# Side-chain substitutions in a minibinder against an S24 family peptidase

The surface that the binder covers on its target, an S24 family peptidase from Arcobacteraceae, runs along one face of a helix and onto neighboring strands and loops. It is largely aliphatic and aromatic, with charged side chains interspersed. The binder is a helical miniprotein of 69 residues. All structures and binding effects described here come from computation, not measurement.

Target sequence: MYKLVNTKPINNPDYKPLKLSIKDLEREIKEKYEKKNYFDWYTVLDYEMEPEILFGQKVRVFKDNYIFTEKDIYLVVTPDGVLVRRLKIIDETVFLICTNKSCNNEKYLVDDINIIGKVSV

Starting binder sequence: SDEIYEKVIEEQMKPYAPILTKEEREELRKIIKRQIKPYVERGDILVALNIIADVVEGYSRIVIERKAQ

Structure prediction before any mutation:
């Protein structure tokens, strides 16, 4: 665990941030994820669903127990990276639909993408 | 495929790449691959993606603090 928050009083020049070694980081990451039997969060790292989903927003991802619909939002792995989009499937083509009007929709072959799960905000 | 994870790693590293040396970026990639390996093998893609983000942030923060001293 690491922390970058400055909580020191103004007159305390001896503030020392948490000092982690690389080995400490690796151990903490391993322990964090070994404890969980499930994990259902993703941090959105683009602007293309704004204002519906903001850059940096954490969303829940349901890997199963959903029915596909064009109105829902999905986390997908594509040749161009991990994207959060609505999906429209026509024949062998998947159209990735943005909310942000400044962004263009993208398309891929069905065989080139993997749906990780349904996004819930 | 492993190519998808390589793309995600590069995407996540992009904001920190100007601050890290080539050697630091190579070390970071090695750590990431080591940490995600069991989850990739089990098909736990979501866990693997979260590990990538955590390692990139944590490693970069450690390196930045070292350089500031």
């Amino acid at each position: 665990m690491y922390k970058l928050v400055n909580t020191k009083p103004i007159n305390n020049p001896d503030y020392k941030p948490l000092k982690l070694s690389i080995k400490d980081l690796e151990r903490e990451i391993k322990e964090k994820y070994e404890k969980k039997n499930y994990f259902d969060w993703y941090t959105v790292l683009d602007y293309e669903m704004e204002p519906e989903i903001l850059f940096g927003q954490k969303v829940r991802v349901f890997k199963d127990n959903y029915i596909f619909t064009e109105k829902d939002i999905y986390l997908v792995v594509t040749p161009d990276g991990v994207l959060v989009r609505r999906l429209k499937i026509i024949d062998e083509t998947v159209f990735l639909i943005c909310t942000n009007k400044s962004c263009n929709n993208e398309k891929y072959l069905v065989d080139d993408i993997n749906i990780i799960g349904k996004v819930s905000v | 495929s492993d190519e998808i994870y390589e793309k995600v790693i590069e995407e996540q590293m992009k904001p920190y790449a100007p601050i890290l040396t080539k050697e630091e970026r190579e070390e970071l990639r090695k750590i990431i691959k080591r940490q995600i390996k069991p989850y990739v093998e089990r098909g736990d893609i979501l866990v693997a993606l979260n590990i990538i983000a955590d390692v990139v942030e944590g490693y970069s923060r450690i390196v930045i603090e070292r350089k500031a001293q």

In the starting model, binder helix 3 lies against target I22, L25, I29 and Y33 and reaches the strand residues W41 and Y42. Helix 2 meets the target near E26, and helix 1 approaches target V77 and the loop that follows it. Each mutant is made from the best design so far and compared with it.

## 1. I51V

Introduced into the starting design, I51V produces no net change in predicted binding. Valine at this helix 3 position is one carbon smaller than isoleucine, yet it still rests against target I29 and Y33, which suggests that the extra carbon is dispensable. The starting design is retained.

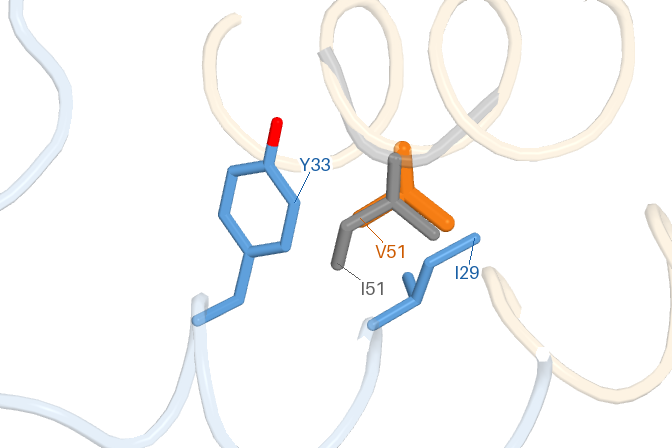
Binder substitution I51V beside target I29 and Y33, with the old side chain in gray, the new one in orange and target residues in blue. Throughout, dashed lines are the polar contacts of just the one model drawn; some don't hold up in repeat predictions, and the text doesn't count them.

## 2. I4E/I62W

Once I4E/I62W is introduced, the modelled interaction weakens sharply. Binder I4, in helix 1, originally contacts target V77, while I62, in helix 3, fits against target L20, I22 and L25. The mutant cannot be placed reliably, so its contacts are unknown. A charge beside valine or a bulky indole in an aliphatic patch could each be responsible, and neither substitution is kept.

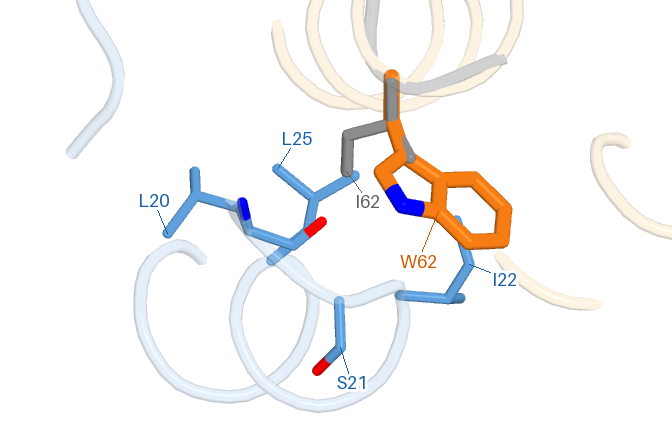
I62W with target L20, S21, I22 and L25, the mutant superimposed on the earlier design's pose.

## 3. D54M/E57Y

In simulations of the complex, the D54M/E57Y mutant is predicted to bind far less favorably than the starting design. Binder D54, in helix 3, forms a salt bridge with target K32 and a hydrogen bond with Y33, and lies against I29 and Y33. Binder E57, a turn further on, has no stable partner. No dependable pose emerges for the mutant, which is discarded. Methionine can reproduce neither polar interaction, a plausible cause of the loss, although the new tyrosine may contribute.

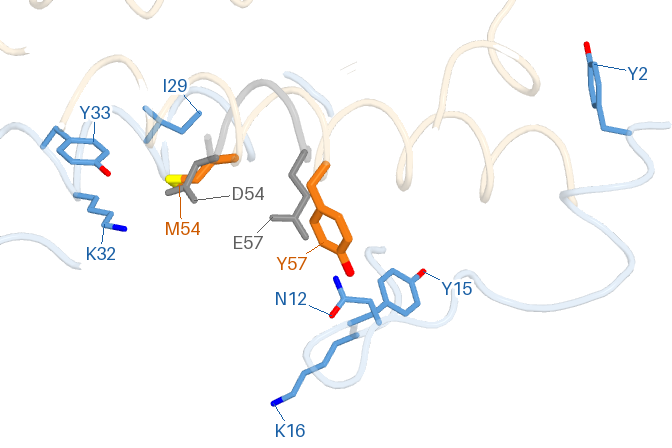
D54M/E57Y with target Y2, N12, Y15, K16, I29, K32 and Y33.

## 4. K7M/Y59I

The predicted outcome for K7M/Y59I, relative to the starting design, is a loss. Binder K7, in helix 1, lies along target P79 and hydrogen-bonds to its backbone, while Y59, in helix 3, covers target I22. The mutant's placement is uncertain. Removal of either the lysine's donor group or the broad aromatic ring might account for the result, and both original residues stay.

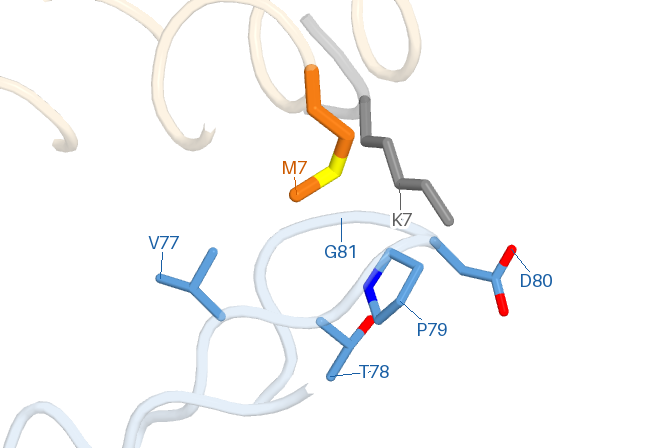
K7M with target V77, T78, P79, D80 and G81.

## 5. E11Q

Mutant E11Q gives a gain in predicted affinity. The glutamate in helix 1 only grazes target V82, whereas glutamine settles against G81 and V82 and hydrogen-bonds to the V82 backbone. An amide can donate a hydrogen bond, as a carboxylate cannot, and costs less to remove from water, so it probably suits this stretch of the target better. E11Q is carried forward in the best design so far.

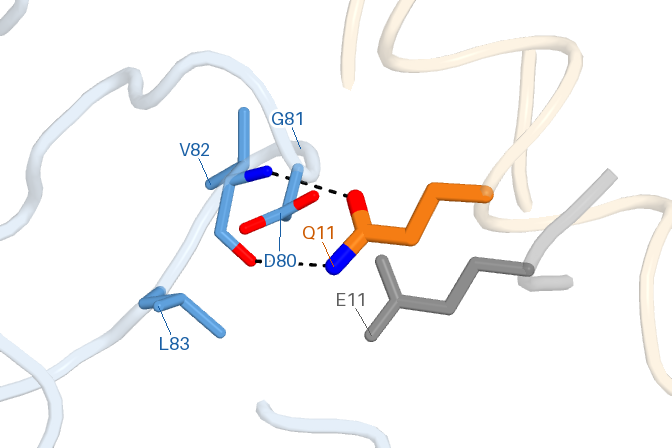
E11Q with target D80, G81, V82 and L83.

## 6. K7W/G58M

Introduced into the best design so far, K7W/G58M produces a loss in predicted binding. Binder K7 now only brushes target P79 and G81, and G58, in helix 3, scarcely reaches target L25. Tryptophan makes contact with G81, and methionine with L25 and I29. However, the binder shifts, and its Q11 loses both the packing and the hydrogen bond with target V82. The added bulk appears to displace more useful interactions than it creates, and the pair is dropped.

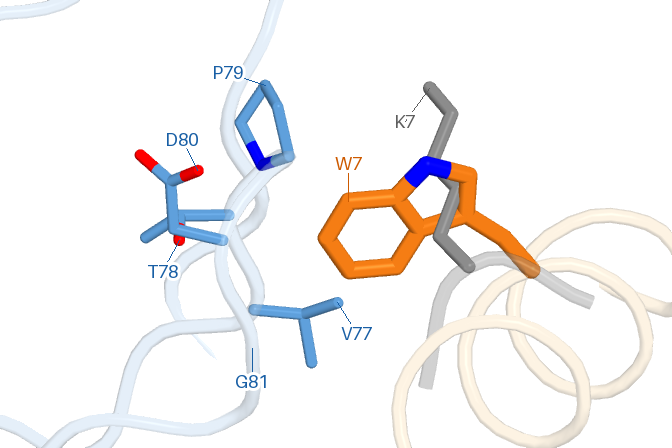
K7W with target V77, T78, P79, D80 and G81.

## 7. Q35S/V47Y

Once Q35S/V47Y is introduced, the computed interaction persists essentially unaltered. Binder Q35, in helix 2, hydrogen-bonds to the backbone of target E26 and touches I29, whereas serine hardly reaches E26. In helix 3, tyrosine keeps the valine's contacts with target Y33 and F39, adds K36, and hydrogen-bonds to the backbones of K36 and Y38. Binder Y39 meanwhile loses its bond to the target Y33 backbone. Gains and losses may cancel, and the pair is not adopted.

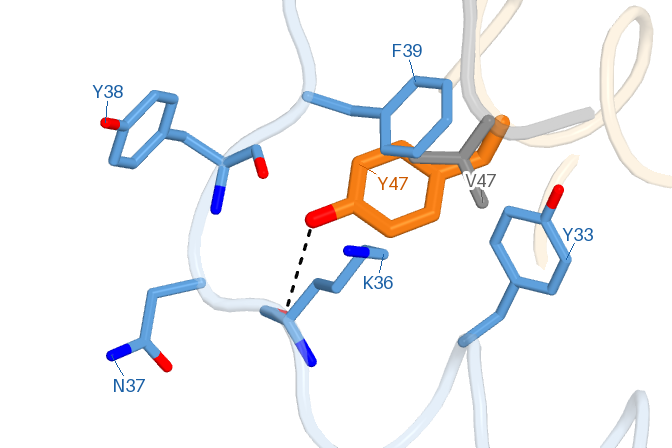
V47Y with target Y33, K36, N37, Y38 and F39.

## 8. Q11R/Q35K

In simulations, the Q11R/Q35K mutant is computed to bind much less favorably than the best design so far. Both glutamines hydrogen-bond to the target's main chain, Q11 at V82 and Q35 at E26, and their replacement leaves no trustworthy pose. Longer, positively charged side chains may be unable to match that geometry, although the individual effects cannot be separated. Both glutamines remain.

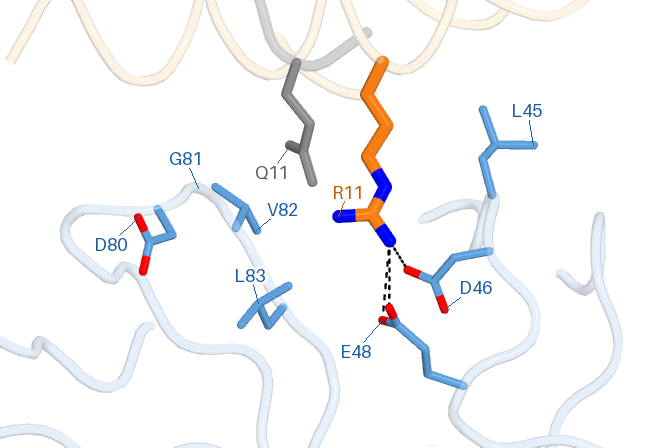
Q11R with target L45, D46, E48, D80, G81, V82 and L83.

## 9. I64L

The computed outcome for I64L, against the best design so far, is neither gain nor loss. This residue, late in helix 3, has a marginal contact with target Y2 as isoleucine and no persistent contact as leucine, consistent with a peripheral role. Binder Q11 also loses its packing against target G81 and V82, with no evident penalty. Isoleucine is kept.

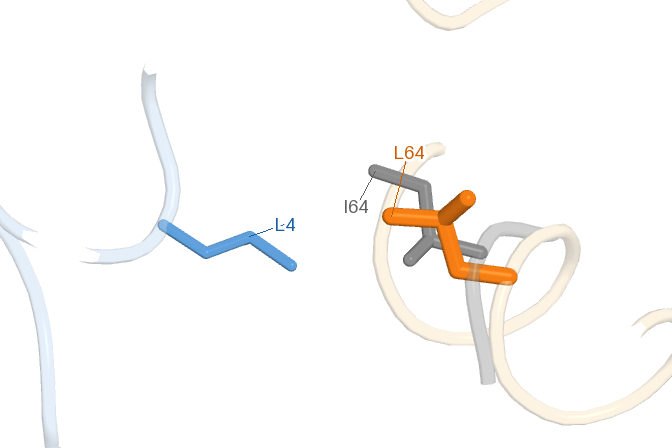
I64L with target L4, the old binder superimposed on the new pose.

## 10. N50Y/D54R

Mutant N50Y/D54R shows a large loss in predicted affinity. Binder N50, in helix 3, sits among target Y33, F39 and W41 and hydrogen-bonds to the W41 backbone, while D54 engages target K32 and Y33. The mutant has no well-defined pose and is set aside. Tyrosine may be too large for the asparagine's site, and arginine would bring a positive charge toward target K32. As in mutant 3, D54 is not changed alone, so its share remains an inference.

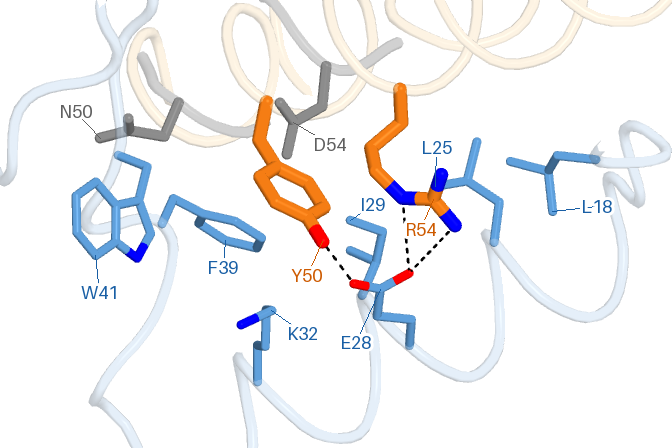
N50Y/D54R with target L18, L25, E28, I29, K32, F39 and W41.

## 11. R66Q

Introduced into the best design so far, R66Q leaves predicted binding about the same. The arginine, near the end of helix 3, only skims target L20, S21 and I22, and glutamine makes no lasting contact. Those glancing contacts seem to contribute little. The substitution is not carried forward.

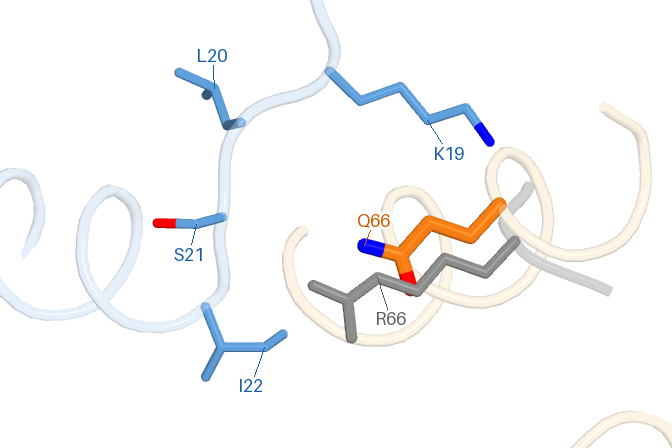
R66Q with target K19, L20, S21 and I22.

## 12. R66I

Once R66I is introduced, the modelled interaction holds at about the same strength. Isoleucine exchanges the arginine's faint contacts for packing against target L18, and the binder moves. Binder A53 now meets target L45, while I62 trades target L20 for S21. Charged, polar and hydrophobic residues thus fare alike at position 66, suggesting little selectivity there, and arginine stays.

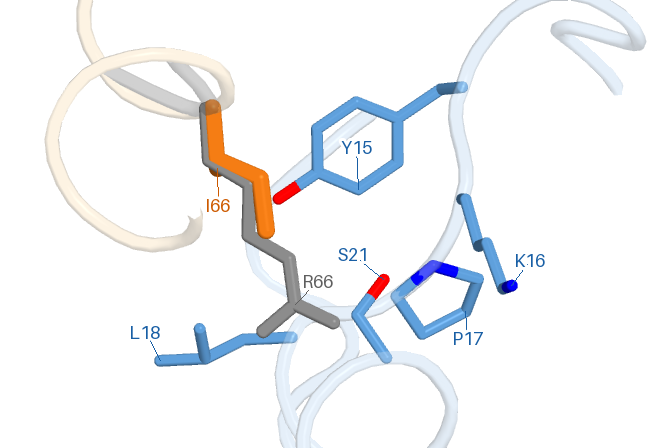
R66I with target Y15, K16, P17, L18 and S21, the old binder superimposed on the new pose.

## 13. Q11F/L49F

In simulations, the Q11F/L49F mutant is predicted to bind less favorably than the best design so far. Phenylalanine at position 11 lies against target D80 and G81 but cannot make the glutamine's hydrogen bond to V82. At position 49, in helix 3, the ring retains the leucine's contact with target Y42 and exchanges V82 for V77. The pose shifts, and neither position now engages target V82, which may explain the loss. The pair is rejected.

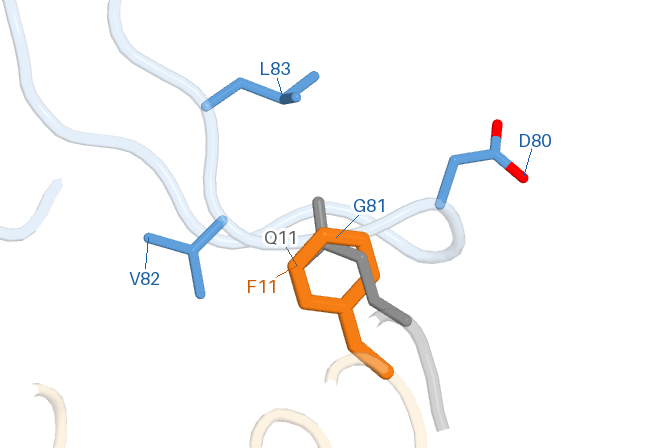
Q11F with target D80, G81, V82 and L83.

## 14. Q35L

The predicted outcome for Q35L, with the best design so far as the comparison, is an even balance. Leucine gives up the hydrogen bond to the target E26 backbone but extends the packing from I29 to E26 and K30. Contact with the aliphatic parts of these residues plausibly compensates, so the bond appears replaceable. Glutamine is retained.

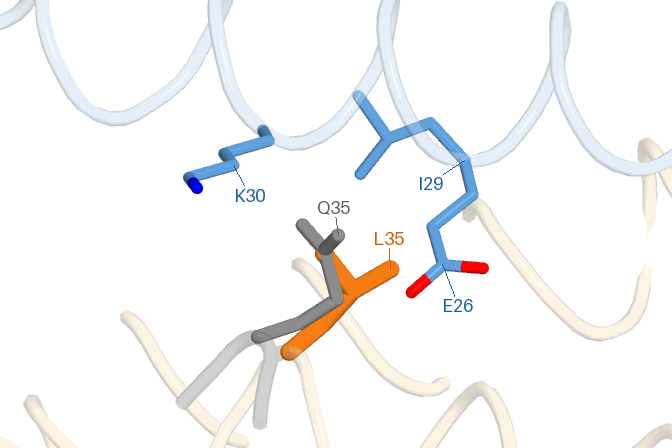
Q35L with target E26, I29 and K30.

## 15. Q12F/I19L

Mutant Q12F/I19L gives a large gain in predicted affinity. Both positions lie in helix 1. Binder Q12 is only loosely in touch with target Y42 and L45, whereas phenylalanine rests against L45. Residue 19 has no steady contact in either form. Elsewhere, binder L46 gains target Y42, and binder V8 loses target V82. Covering a hydrophobic side chain with a ring is the most visible explanation, but an indirect effect of I19L cannot be excluded. Both substitutions join E11Q in the best design so far.

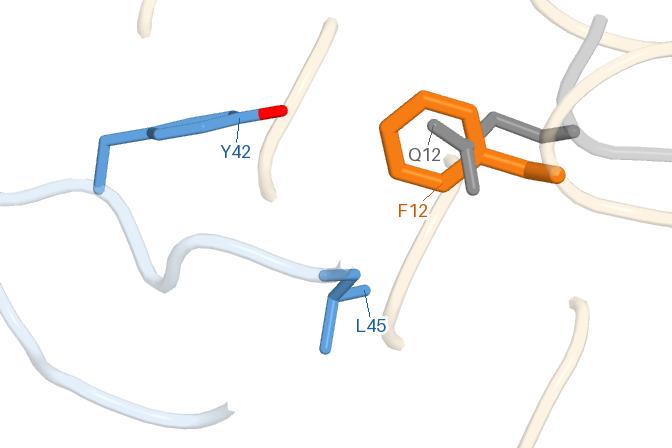
Q12F with target Y42 and L45.

## 16. F12V/Q35L

Introduced into this updated design, F12V/Q35L produces a large loss in predicted binding. Valine still reaches target L45, and leucine again replaces the backbone hydrogen bond with packing against target E26, I29 and K30. Binder V8 and Q11 lose target G81, although V8 regains V82 and binder A53 picks up L45. These contacts alone do not explain so large a loss. Because Q35L is neutral in mutant 14, albeit in an earlier background, removal of the ring is the likelier cause. Neither substitution is kept.

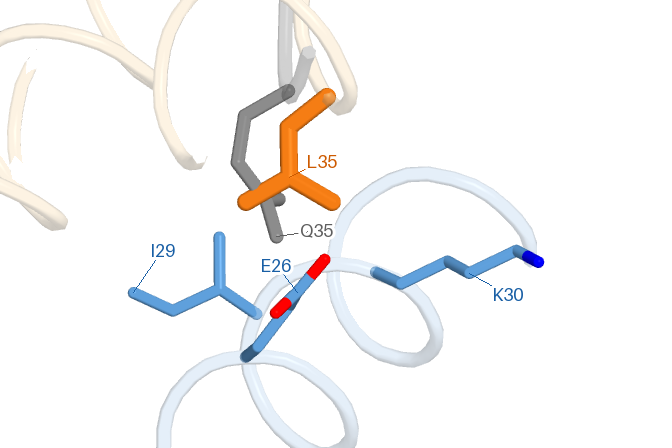
Q35L with target E26, I29 and K30.

## 17. S60T

Once S60T is introduced, the computed interaction is essentially unchanged. Neither serine nor threonine at this helix 3 position holds a contact with the target. Adjustments elsewhere, including new packing of binder F12 against target Y42 and a lost backbone hydrogen bond from binder N50 to target Y33, have no apparent net effect. Serine stays.

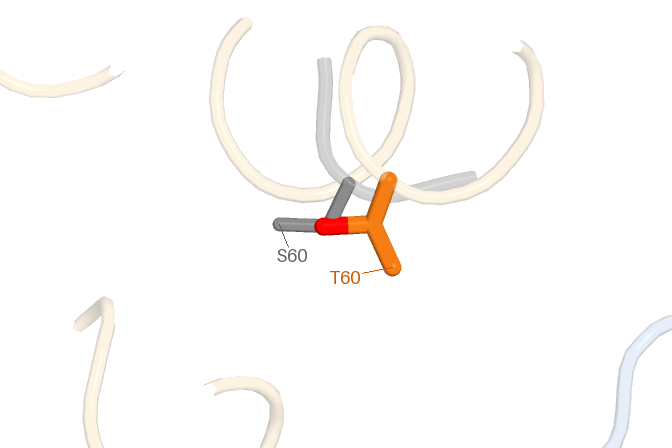
S60T, with no target residue near enough to be drawn.

## 18. I51L/V55R

In simulations, the I51L/V55R mutant is predicted to bind far less favorably than the best design so far. Binder I51 and V55, on successive turns of helix 3, contact target Y33 and I29 respectively. The mutant cannot be positioned with confidence and is discarded. A long, charged arginine facing target I29 is a probable cause. Position 51 accepts valine in mutant 1, but leucine branches differently and may also contribute.

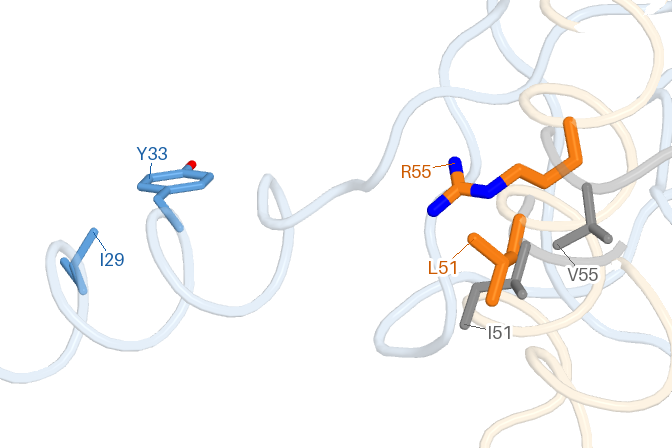
I51L/V55R with target I29 and Y33.

## The resulting design and the target's preferences

The best design overall carries E11Q/Q12F/I19L. It is predicted to bind far better than the starting design, and its interface is modelled with confidence.

Final binder sequence: SDEIYEKVIEQFMKPYAPLLTKEEREELRKIIKRQIKPYVERGDILVALNIIADVVEGYSRIVIERKAQ

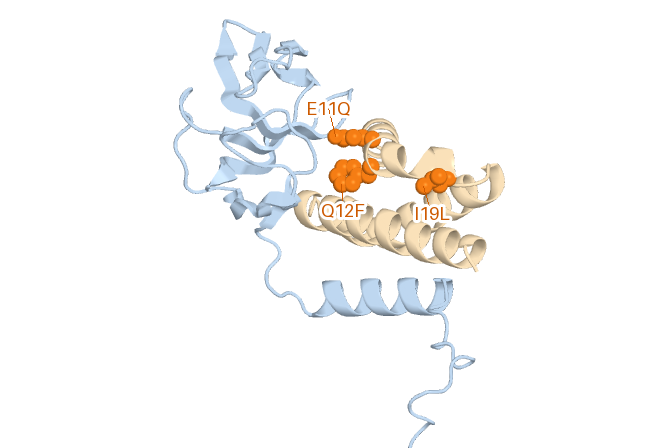
The whole final complex, with the target in pale blue, the binder in pale orange and the side chains that differ from the start as orange spheres.

The predictions favor a binder whose helix 3 presents a mostly hydrophobic face to the target helix: V47 and I51 against target Y33, V55 against I29, Y59 against I22, and I62 against L20, I22 and L25. Binder I45, L46 and L49 extend this face toward target I116, Y42 and V82. Short polar residues sit within it, with N50 bonding to the target W41 backbone and D54 to target K32 and Y33. The evidence for these positions comes largely from modelled contacts and paired substitutions, and the salt bridge from binder R34 to target E26 is untested.

In helix 1, the predictions favor a neutral amide at position 11 for the target V82 backbone and, less certainly, an aromatic ring at position 12 over target L45, accompanied by leucine at 19. Binder positions 35, 60, 64 and 66 accept the single substitutions tried without benefit. The models argue against replacing N50 or D54 with larger residues, placing charges against target V77 or I29, and adding bulk that draws the binder away from target V82.